How does a helical binder grip a surface that mixes oily side chains with exposed backbone? This site, on a Streptomycetaceae protein of peptidase inhibitor family I36, presents phenylalanines, glycines and a few acidic residues across strands and loops. Nonpolar groups favor burial, while polar groups stripped of water need new partners.

Target sequence: MRYRTVASYAPAAAALLVLAMPTGTAQAATGTFFYHEQPGDLERSLTNPADNTCFNLGNGGGRISNQTNRVANVYFQSNCSGGIFGFFNPGDNGTLPEYHSVRFTEFPP

Starting minibinder: DRRERLFEEAKETYEYAYKIMKDDEDWKNYILGLKKYFEMLKKNPKENDLIRFIKVAKMIIAEFEEDKAKENQ

Computed backbone of the complex, before any changes:
């Protein structure tokens, strides 16, 4: 009987699951990133956004308020492309005419 | 006036970026974005937005110039 699958089993499987989970969920900003979509100046927000993850913002344009504990790197095009058009430190606010994506980092690039 | 000095720096920085990048197809969207941003600042030149613009524009200029240096290697 090859019972190695049963005995070695739960510990190995549990270890694999633990290793797979922690790296994917460990880091996120704390707080809220506020932005606006155009037309209509519609206020939008991202709450506790994951670190180093690209978030598309639709037709972003207008006021931004970064009330997170991370740097908000705001991009001109979607998918965090087309060059960074704004760096918003924690607590910073300002206005950008057009933006389509954001990525949150501990430090500015 | 600090705001006026920042606006003149923003204008000079934008004009330089436009001059060096306007004919480069790979950087055309960057300069179009900077133009839109500067046009907003002309209408409502707030100090924090001017500081942010100058920083961003200089970073884009530096990236463009680095890219062109690599093409000459």
């Amino acid at each position: 009987m090859r019972y190695r699958t049963v005995a070695s089993y739960a510990p190995a499987a549990a270890a694999l699951l633990v290793l797979a989970m922690p790296t994917g969920t460990a880091q996120a900003a704390t707080g809220t990133f506020f932005y606006h979509e155009q037309p209509g100046d519609l206020e939008r927000s991202l709450t506790n956004p994951a670190d180093n993850t690209c978030f598309n913002l639709g037709n972003g344009g207008g006021r931004i308020s970064n009330q997170t504990n991370r740097v908000a790197n705001v991009y001109f095009q979607s998918n965090c492309s087309g060059g960074i058009f704004g760096f918003f430190n924690p607590g910073d606010n300002g206005t950008l005419p057009e933006y389509h994506s954001v990525r949150f980092t501990e430090f500015p690039p | 006036d600090r705001r006026e000095r920042l606006f003149e720096e923003a204008k000079e920085t934008y004009e330089y970026a436009y001059k060096i990048m306007k004919d480069d197809e790979d950087w055309k969207n960057y300069i179009l974005g900077l133009k839109k941003y500067f046009e907003m600042l002309k209408k409502n030149p707030k100090e924090n937005d001017l500081i942010r613009f100058i920083k961003v524009a200089k970073m884009i200029i530096a990236e463009f110039e680095e890219d062109k240096a690599k093409e000459n290697q």

Every structure and outcome here is computed, and however plausible, none has been measured. The binder meets the target through its second and third helices. It has 73 residues, so all higher residue numbers belong to the target. Each trial makes substitutions in the current lead, the best binder so far, and is compared with it.

## Trial 1: Position 48

Asn48, in helix 3, hydrogen-bonds to the backbone of target Asn93. Does changing asparagine 48 to histidine give stronger binding than the starting design's?

Prediction: No, binding weakens. The variant cannot be placed reliably on the target. Perhaps the bulkier ring cannot reproduce the amide's hydrogen bond.

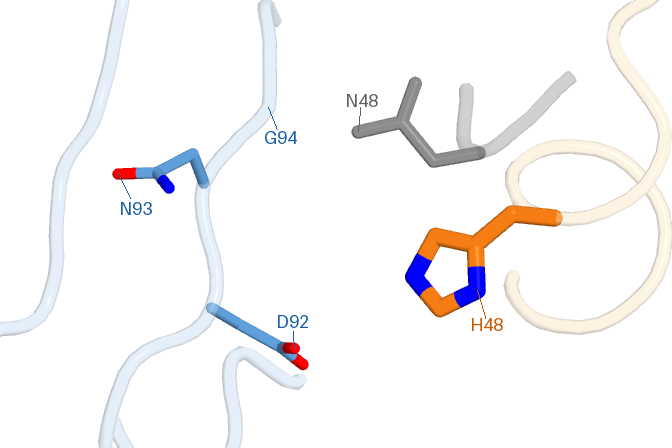
Asparagine 48 to histidine near target Asp92, Asn93 and Gly94, with the old side chain gray, the new one orange and target residues blue. Here and below, any dashes link polar atoms that lie close in one sampled model; the text follows the consensus of the predictions, so the two can differ.

## Trial 2: Positions 1 and 30

Asp1, in a loop, has no lasting target contact, while Tyr30, in helix 2, rests on Gly82 and Gly83. Does changing aspartate 1 to serine and tyrosine 30 to arginine leave binding unchanged?

Prediction: No, binding goes up greatly, and this becomes the current lead. Arg30 keeps both glycine contacts and adds hydrogen bonds to the backbone of Gly82 and Ile84. Binder Asp49 now packs against Thr95, and Met59 trades Phe87 for Pro109. Ser1 stays unengaged, so arginine, well suited to backbone carbonyls, is the likelier cause, though it is not tested alone.

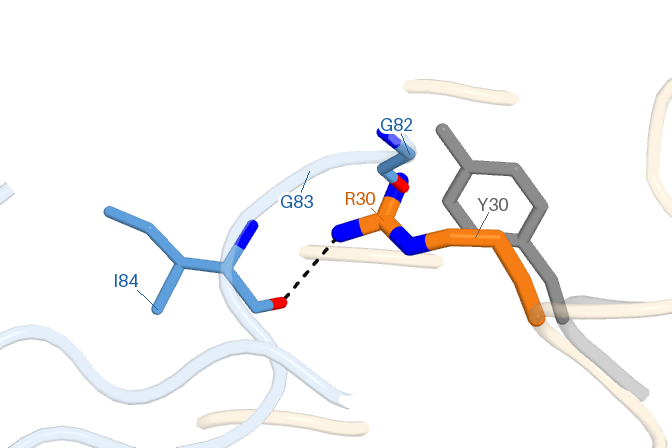
Tyrosine 30 to arginine near target Gly82, Gly83 and Ile84.

## Trial 3: Positions 49 and 59

In helix 3, Asp49 touches Thr95 and hydrogen-bonds to its backbone, while Met59 meets Ile84 and Pro109. Does changing aspartate 49 to glutamine and methionine 59 to phenylalanine reduce binding?

Prediction: Yes, it reduces it sharply. Gln49 only grazes Thr95, and Phe59 lies against Phe87 and Pro109. Binder Arg30 loses Gly82, and Lys36 loses Pro97. The missing backbone bonds may explain the drop, but either substitution could be responsible.

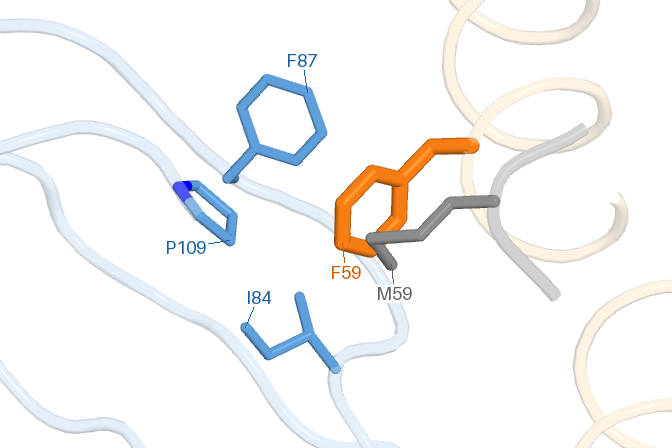
Methionine 59 to phenylalanine near target Ile84, Phe87 and Pro109.

## Trial 4: Position 52

Arg52, in helix 3, leans on Phe88 and hydrogen-bonds to the backbone of Phe87 and Asn93. A quick check on arginine 52 to valine: gain, loss, or wash?

Prediction: A large loss. No dependable bound arrangement emerges. Valine is short and its side chain cannot donate hydrogen bonds, so it presumably cannot bridge these two stretches of backbone.

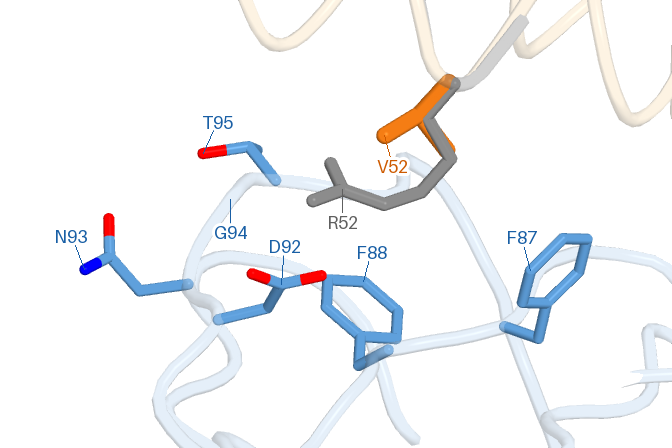
Arginine 52 to valine, overlaid on the earlier design's pose, near target Phe87, Phe88 and Asn93.

## Trial 5: Positions 52 and 55

Arg52 bridges Phe87 and Asn93, whereas Lys55, a turn along, has no regular partner. Changing arginine 52 to glutamate and lysine 55 to glutamate would impair recognition. True?

Prediction: True, recognition is severely impaired, and the binder's placement is uncertain. Glutamate cannot replace arginine's hydrogen-bond donors, and the added negative charge may repel target Asp92.

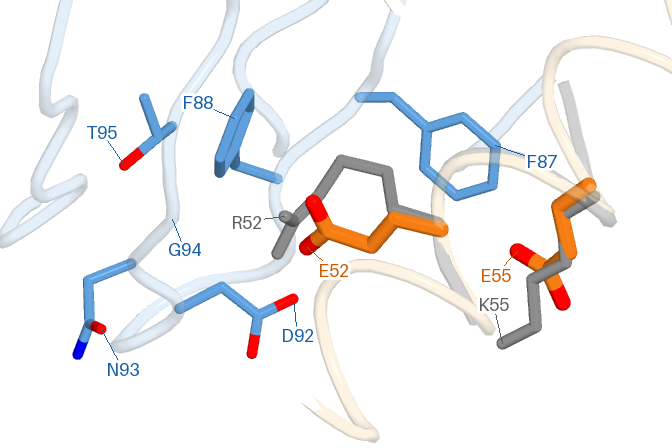
Arginine 52 and lysine 55 to glutamate, overlaid on the earlier design's pose, near target Phe87, Asp92 and Asn93.

## Trial 6: Positions 49 and 60

Asp49 bonds to the Thr95 backbone, and Ile60, in helix 3, just brushes Ile84. Does changing aspartate 49 to asparagine and isoleucine 60 to phenylalanine strengthen binding?

Prediction: No, binding weakens greatly. Without a trustworthy model of the complex, the lost charge and the added bulk both remain suspects.

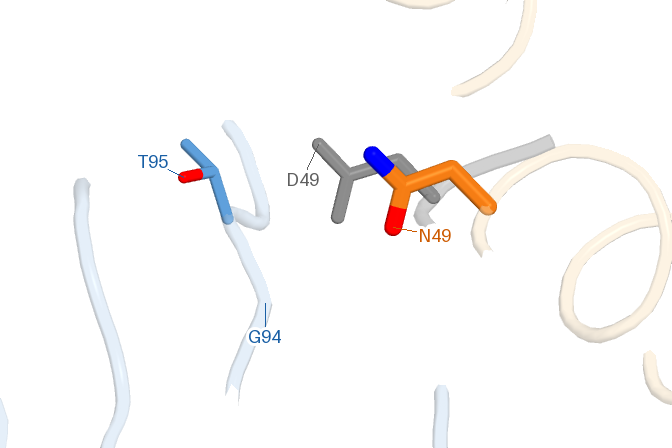
Aspartate 49 to asparagine near target Gly94 and Thr95.

## Trial 7: Positions 29 and 30

In helix 2, Asn29 touches Gln77, and Arg30 holds the loop from Gly82 to Ile84. Does changing asparagine 29 to aspartate and arginine 30 to lysine leave binding unchanged?

Prediction: No, binding falls steeply. Asp29 gains a hydrogen bond to Gln77, but Lys30 merely rests on Gly82, and packing is lost elsewhere. Lysine keeps the charge, which suggests that arginine's flat, multi-donor guanidinium group matters, though Asp29 may share the blame.

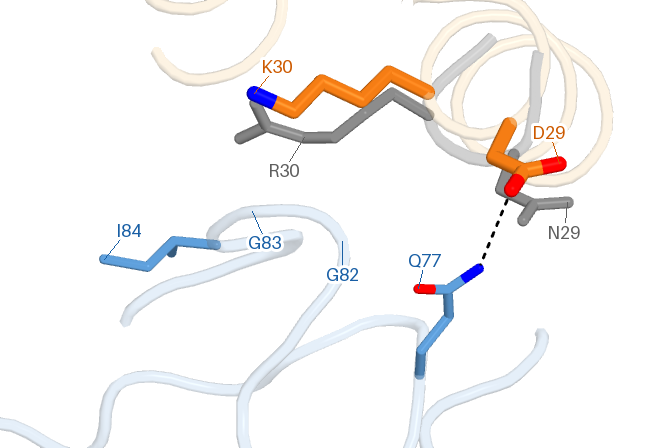
Asparagine 29 to aspartate and arginine 30 to lysine near target Gln77, Gly82 and Ile84.

## Trial 8: Positions 33 and 52

Gly33, in helix 2, scarcely reaches Phe76 and Phe85, while Arg52 bonds to the target backbone. Does changing glycine 33 to alanine and arginine 52 to lysine reduce binding?

Prediction: Yes, by a wide margin. Ala33 meets both rings, and Lys52 keeps Phe88 and forms a salt bridge with Asp92. Yet the bonds to Phe87 and Asn93 vanish, along with some packing elsewhere. The new contacts apparently cannot compensate.

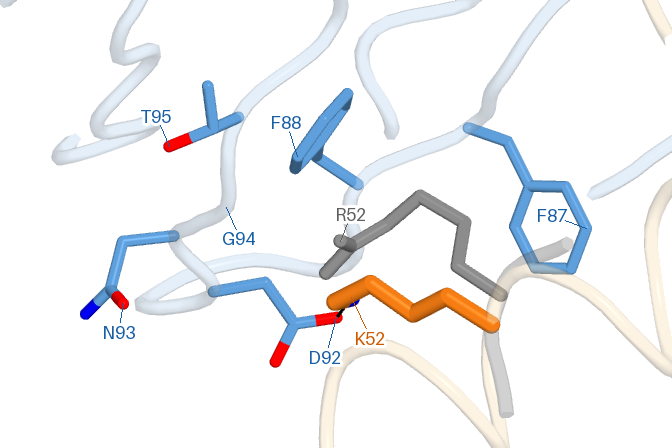
Arginine 52 to lysine near target Phe87, Phe88, Asp92 and Asn93.

## Trial 9: Positions 33 and 49

Gly33 skims Phe76 and Phe85, and Asp49 bonds to Thr95. Glycine 33 to valine with aspartate 49 to tyrosine: gain, loss, or wash?

Prediction: A heavy loss, with no convincing bound position. Branched valine may crowd the rings, or tyrosine may be too large to preserve the backbone bond.

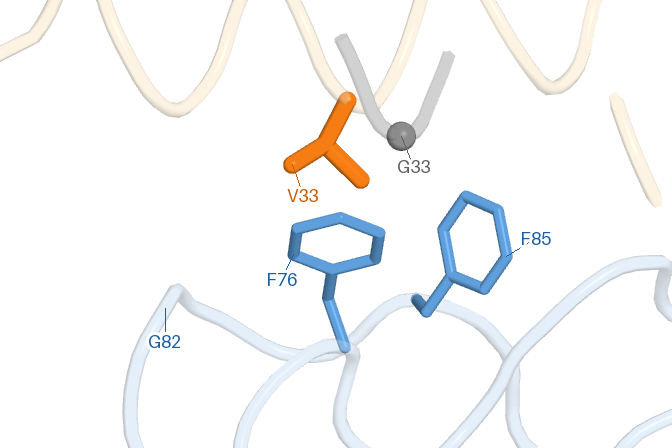
Glycine 33 to valine near target Phe76, Gly82 and Phe85.

## Trial 10: Positions 30 and 37

Arg30 holds the target's glycine loop, and Tyr37, in helix 2, covers Phe85, Leu96 and Pro97. Changing arginine 30 to serine and tyrosine 37 to threonine would impair recognition. True?

Prediction: True, recognition suffers badly. The new contacts cannot be assigned, but both replacements are probably too short to reach the old partners.

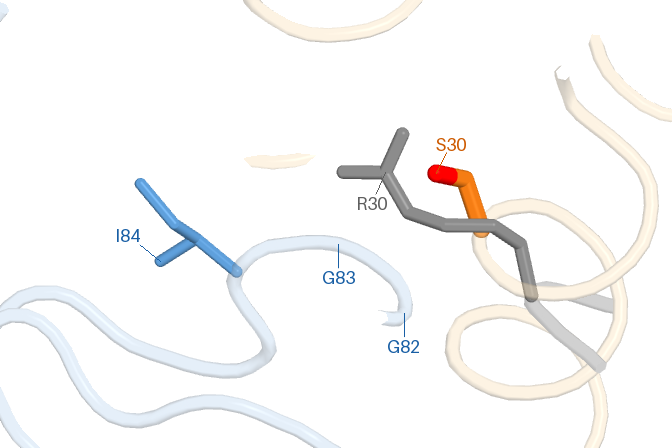
Arginine 30 to serine near target Gly82, Gly83 and Ile84.

## Trial 11: Positions 52 and 56

Arg52 bonds to Phe87 and Asn93, and Val56, in helix 3, sits over Phe85, Gly86 and Phe87. Does changing arginine 52 to tryptophan and valine 56 to leucine bring stronger binding?

Prediction: No, binding is much weaker, and the complex is poorly defined. Tryptophan probably cannot make both backbone bonds, and leucine may overfill the space against the strand.

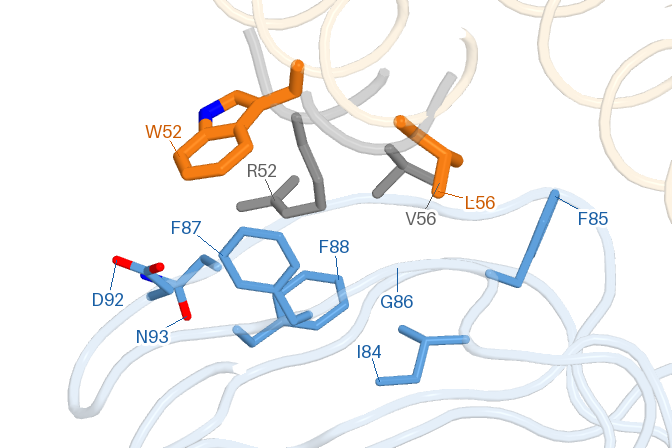
Arginine 52 to tryptophan and valine 56 to leucine near target Phe85, Gly86, Phe87 and Asn93.

## Trial 12: Positions 32 and 56

Leu32, in helix 2, contacts Phe76, and Val56 covers the strand from Phe85 to Phe87. Does changing leucine 32 to methionine and valine 56 to histidine leave binding as it is?

Prediction: No, binding goes down markedly, leaving no reliable pose. Burying polar histidine against phenylalanines may be costly, though methionine's effect cannot be separated out.

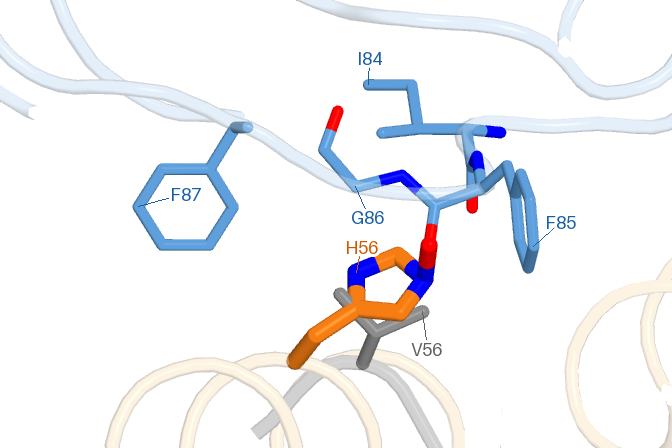
Valine 56 to histidine near target Phe85, Gly86 and Phe87.

## Trial 13: Position 30

Arg30 lies across Gly82 and Gly83 and bonds to the backbone of Gly82 and Ile84. Does changing arginine 30 to asparagine reduce binding?

Prediction: Yes, it reduces it greatly. Asn30 keeps the Gly82 bond but loses the Ile84 bond and the glycine packing. Binder Lys55 and Met59 pick up Phe87, while Lys36 loses Pro97. This lone substitution suggests that the position needs reach and packing as well as hydrogen bonding.

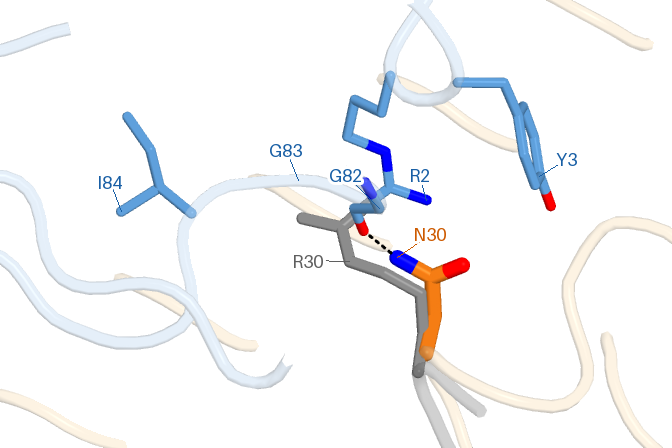
Arginine 30 to asparagine near target Gly82, Gly83 and Ile84.

## Trial 14: Positions 37 and 52

Tyr37 covers Phe85, Leu96 and Pro97, and Arg52 links Phe87 with Asn93. Tyrosine 37 to threonine with arginine 52 to proline: gain, loss, or wash?

Prediction: A large loss, and the binder finds no clear seat. Proline lacks arginine's donors and may distort helix 3, while threonine likely covers less nonpolar surface.

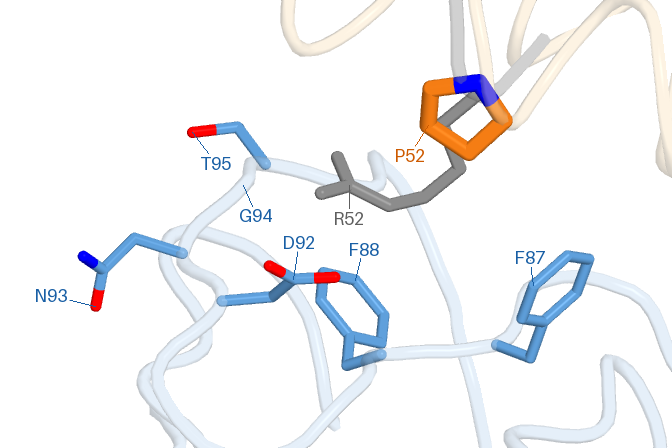
Arginine 52 to proline near target Phe87, Phe88 and Asn93.

## Trial 15: Positions 37 and 40

In helix 2, Tyr37 and Met40 share Leu96 and Pro97, and also touch Phe85 and Thr95 respectively. Changing tyrosine 37 to glutamine and methionine 40 to asparagine would impair recognition. True?

Prediction: True, and severely. The modelled interface is too uncertain to read, but two polar amides seem a poor match for this oily patch.

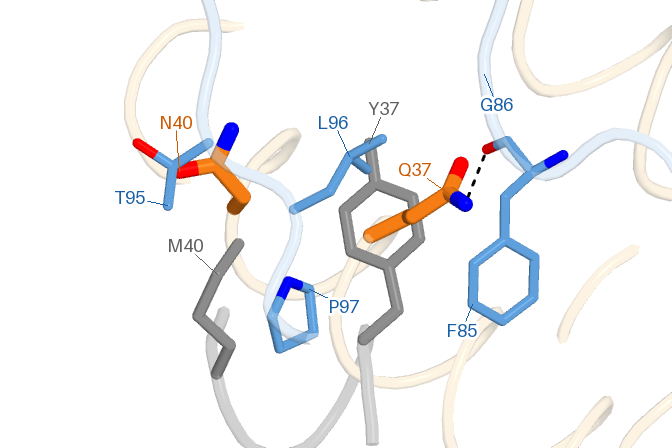
Tyrosine 37 to glutamine and methionine 40 to asparagine near target Phe85, Leu96 and Pro97.

## Trial 16: Positions 39 and 46

Neither Glu39, in helix 2, nor Lys46, in the following loop, consistently touches the target. Does changing glutamate 39 to aspartate and lysine 46 to valine strengthen binding?

Prediction: Yes, stronger binding results, and both substitutions join the current lead. Neither new residue engages the target, so the contacts do not explain the gain.

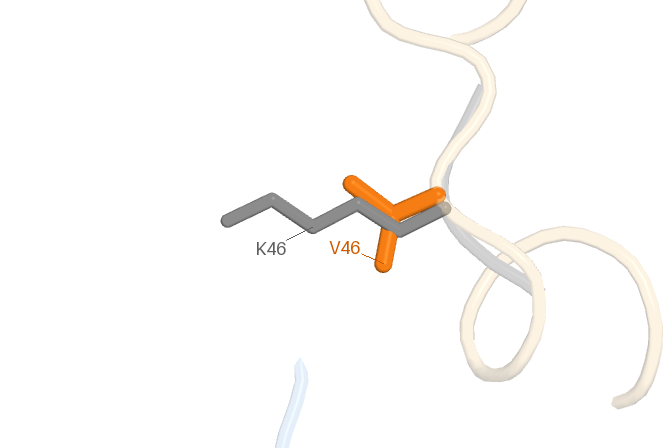
Lysine 46 to valine, with no target residue near enough to draw.

## Trial 17: Position 60

Ile60 makes only glancing contact with Ile84. Does changing isoleucine 60 to threonine leave binding unchanged?

Prediction: No, binding goes up, making this the current lead. Thr60 has no lasting target contact. However, Asp92 gains a hydrogen bond from binder Asn48 and a salt bridge with Arg52, which also settles against Gly86. Ile84 loses its bond with Arg30 and its contact with Met59. The smaller side chain may let helix 3 sit more favorably.

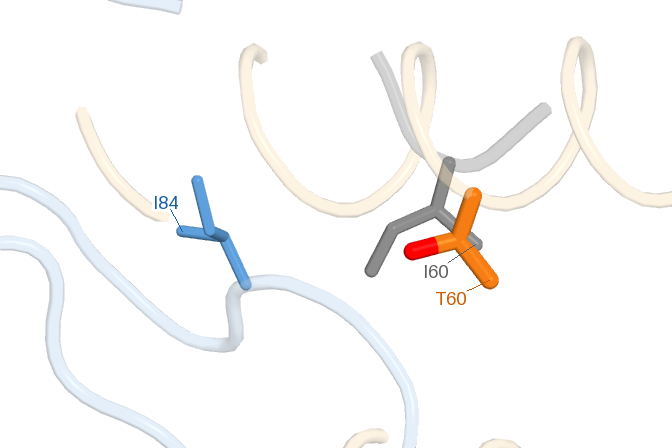
Isoleucine 60 to threonine near target Ile84.

## Trial 18: Positions 30 and 48

Arg30 covers Gly82 and Gly83 and bonds to the Gly82 backbone, while Asn48 bonds to Asp92 and the Asn93 backbone. Does changing arginine 30 to lysine and asparagine 48 to leucine reduce binding?

Prediction: Yes, sharply. Lys30 keeps the packing without the hydrogen bond, Leu48 disengages, and Arg52 loses its salt bridge with Asp92. Losing polar contacts in both regions probably accounts for the drop.

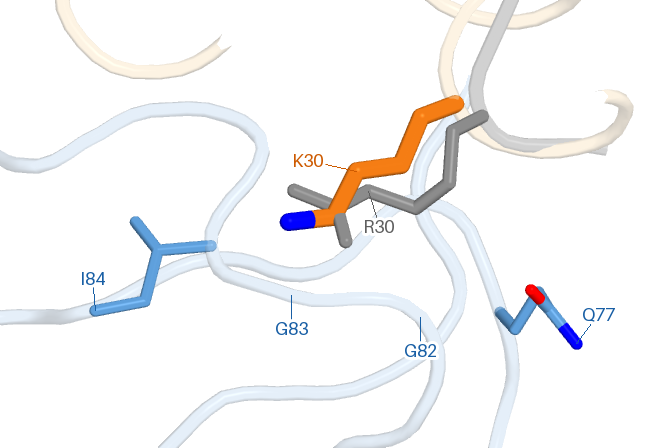
Arginine 30 to lysine near target Gly82, Gly83 and Ile84.

## What this target wants

The best design overall comes from trial 17: SRRERLFEEAKETYEYAYKIMKDDEDWKNRILGLKKYFDMLKKNPVENDLIRFIKVAKMTIAEFEEDKAKENQ

It carries aspartate 1 to serine, tyrosine 30 to arginine, glutamate 39 to aspartate, lysine 46 to valine and isoleucine 60 to threonine. Its interface is confidently modelled, and its predicted binding is far better than the starting design's.

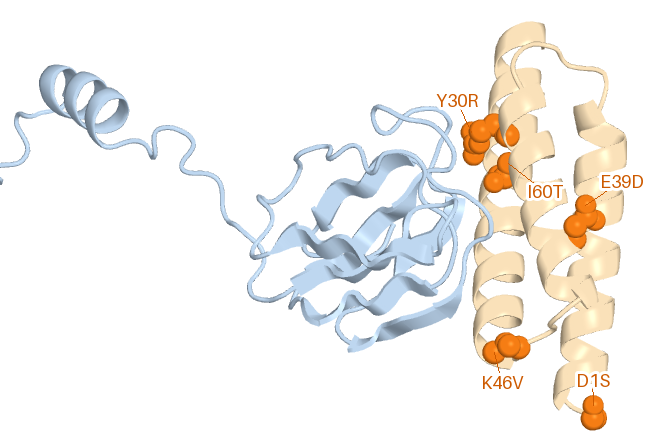
The final complex, with the target pale blue, the binder pale orange and side chains that differ from the start as orange spheres.

The predictions favor arginine at binder positions 30 and 52, where a long side chain can both pack and donate hydrogen bonds to exposed backbone, and asparagine at 48, beside target Asp92 and Asn93. Single substitutions support all three.

Paired substitutions give softer evidence for keeping Asp49 against the Thr95 backbone, aromatic Tyr37 and nonpolar Met40 over Leu96 and Pro97, and compact Val56 against Phe85. At position 60, small, polar threonine is preferred to isoleucine.

The predictions discourage replacing either arginine, even with lysine, and, more tentatively, putting small polar residues over the oily patch or adding bulk at positions 33, 49, 56 and 60.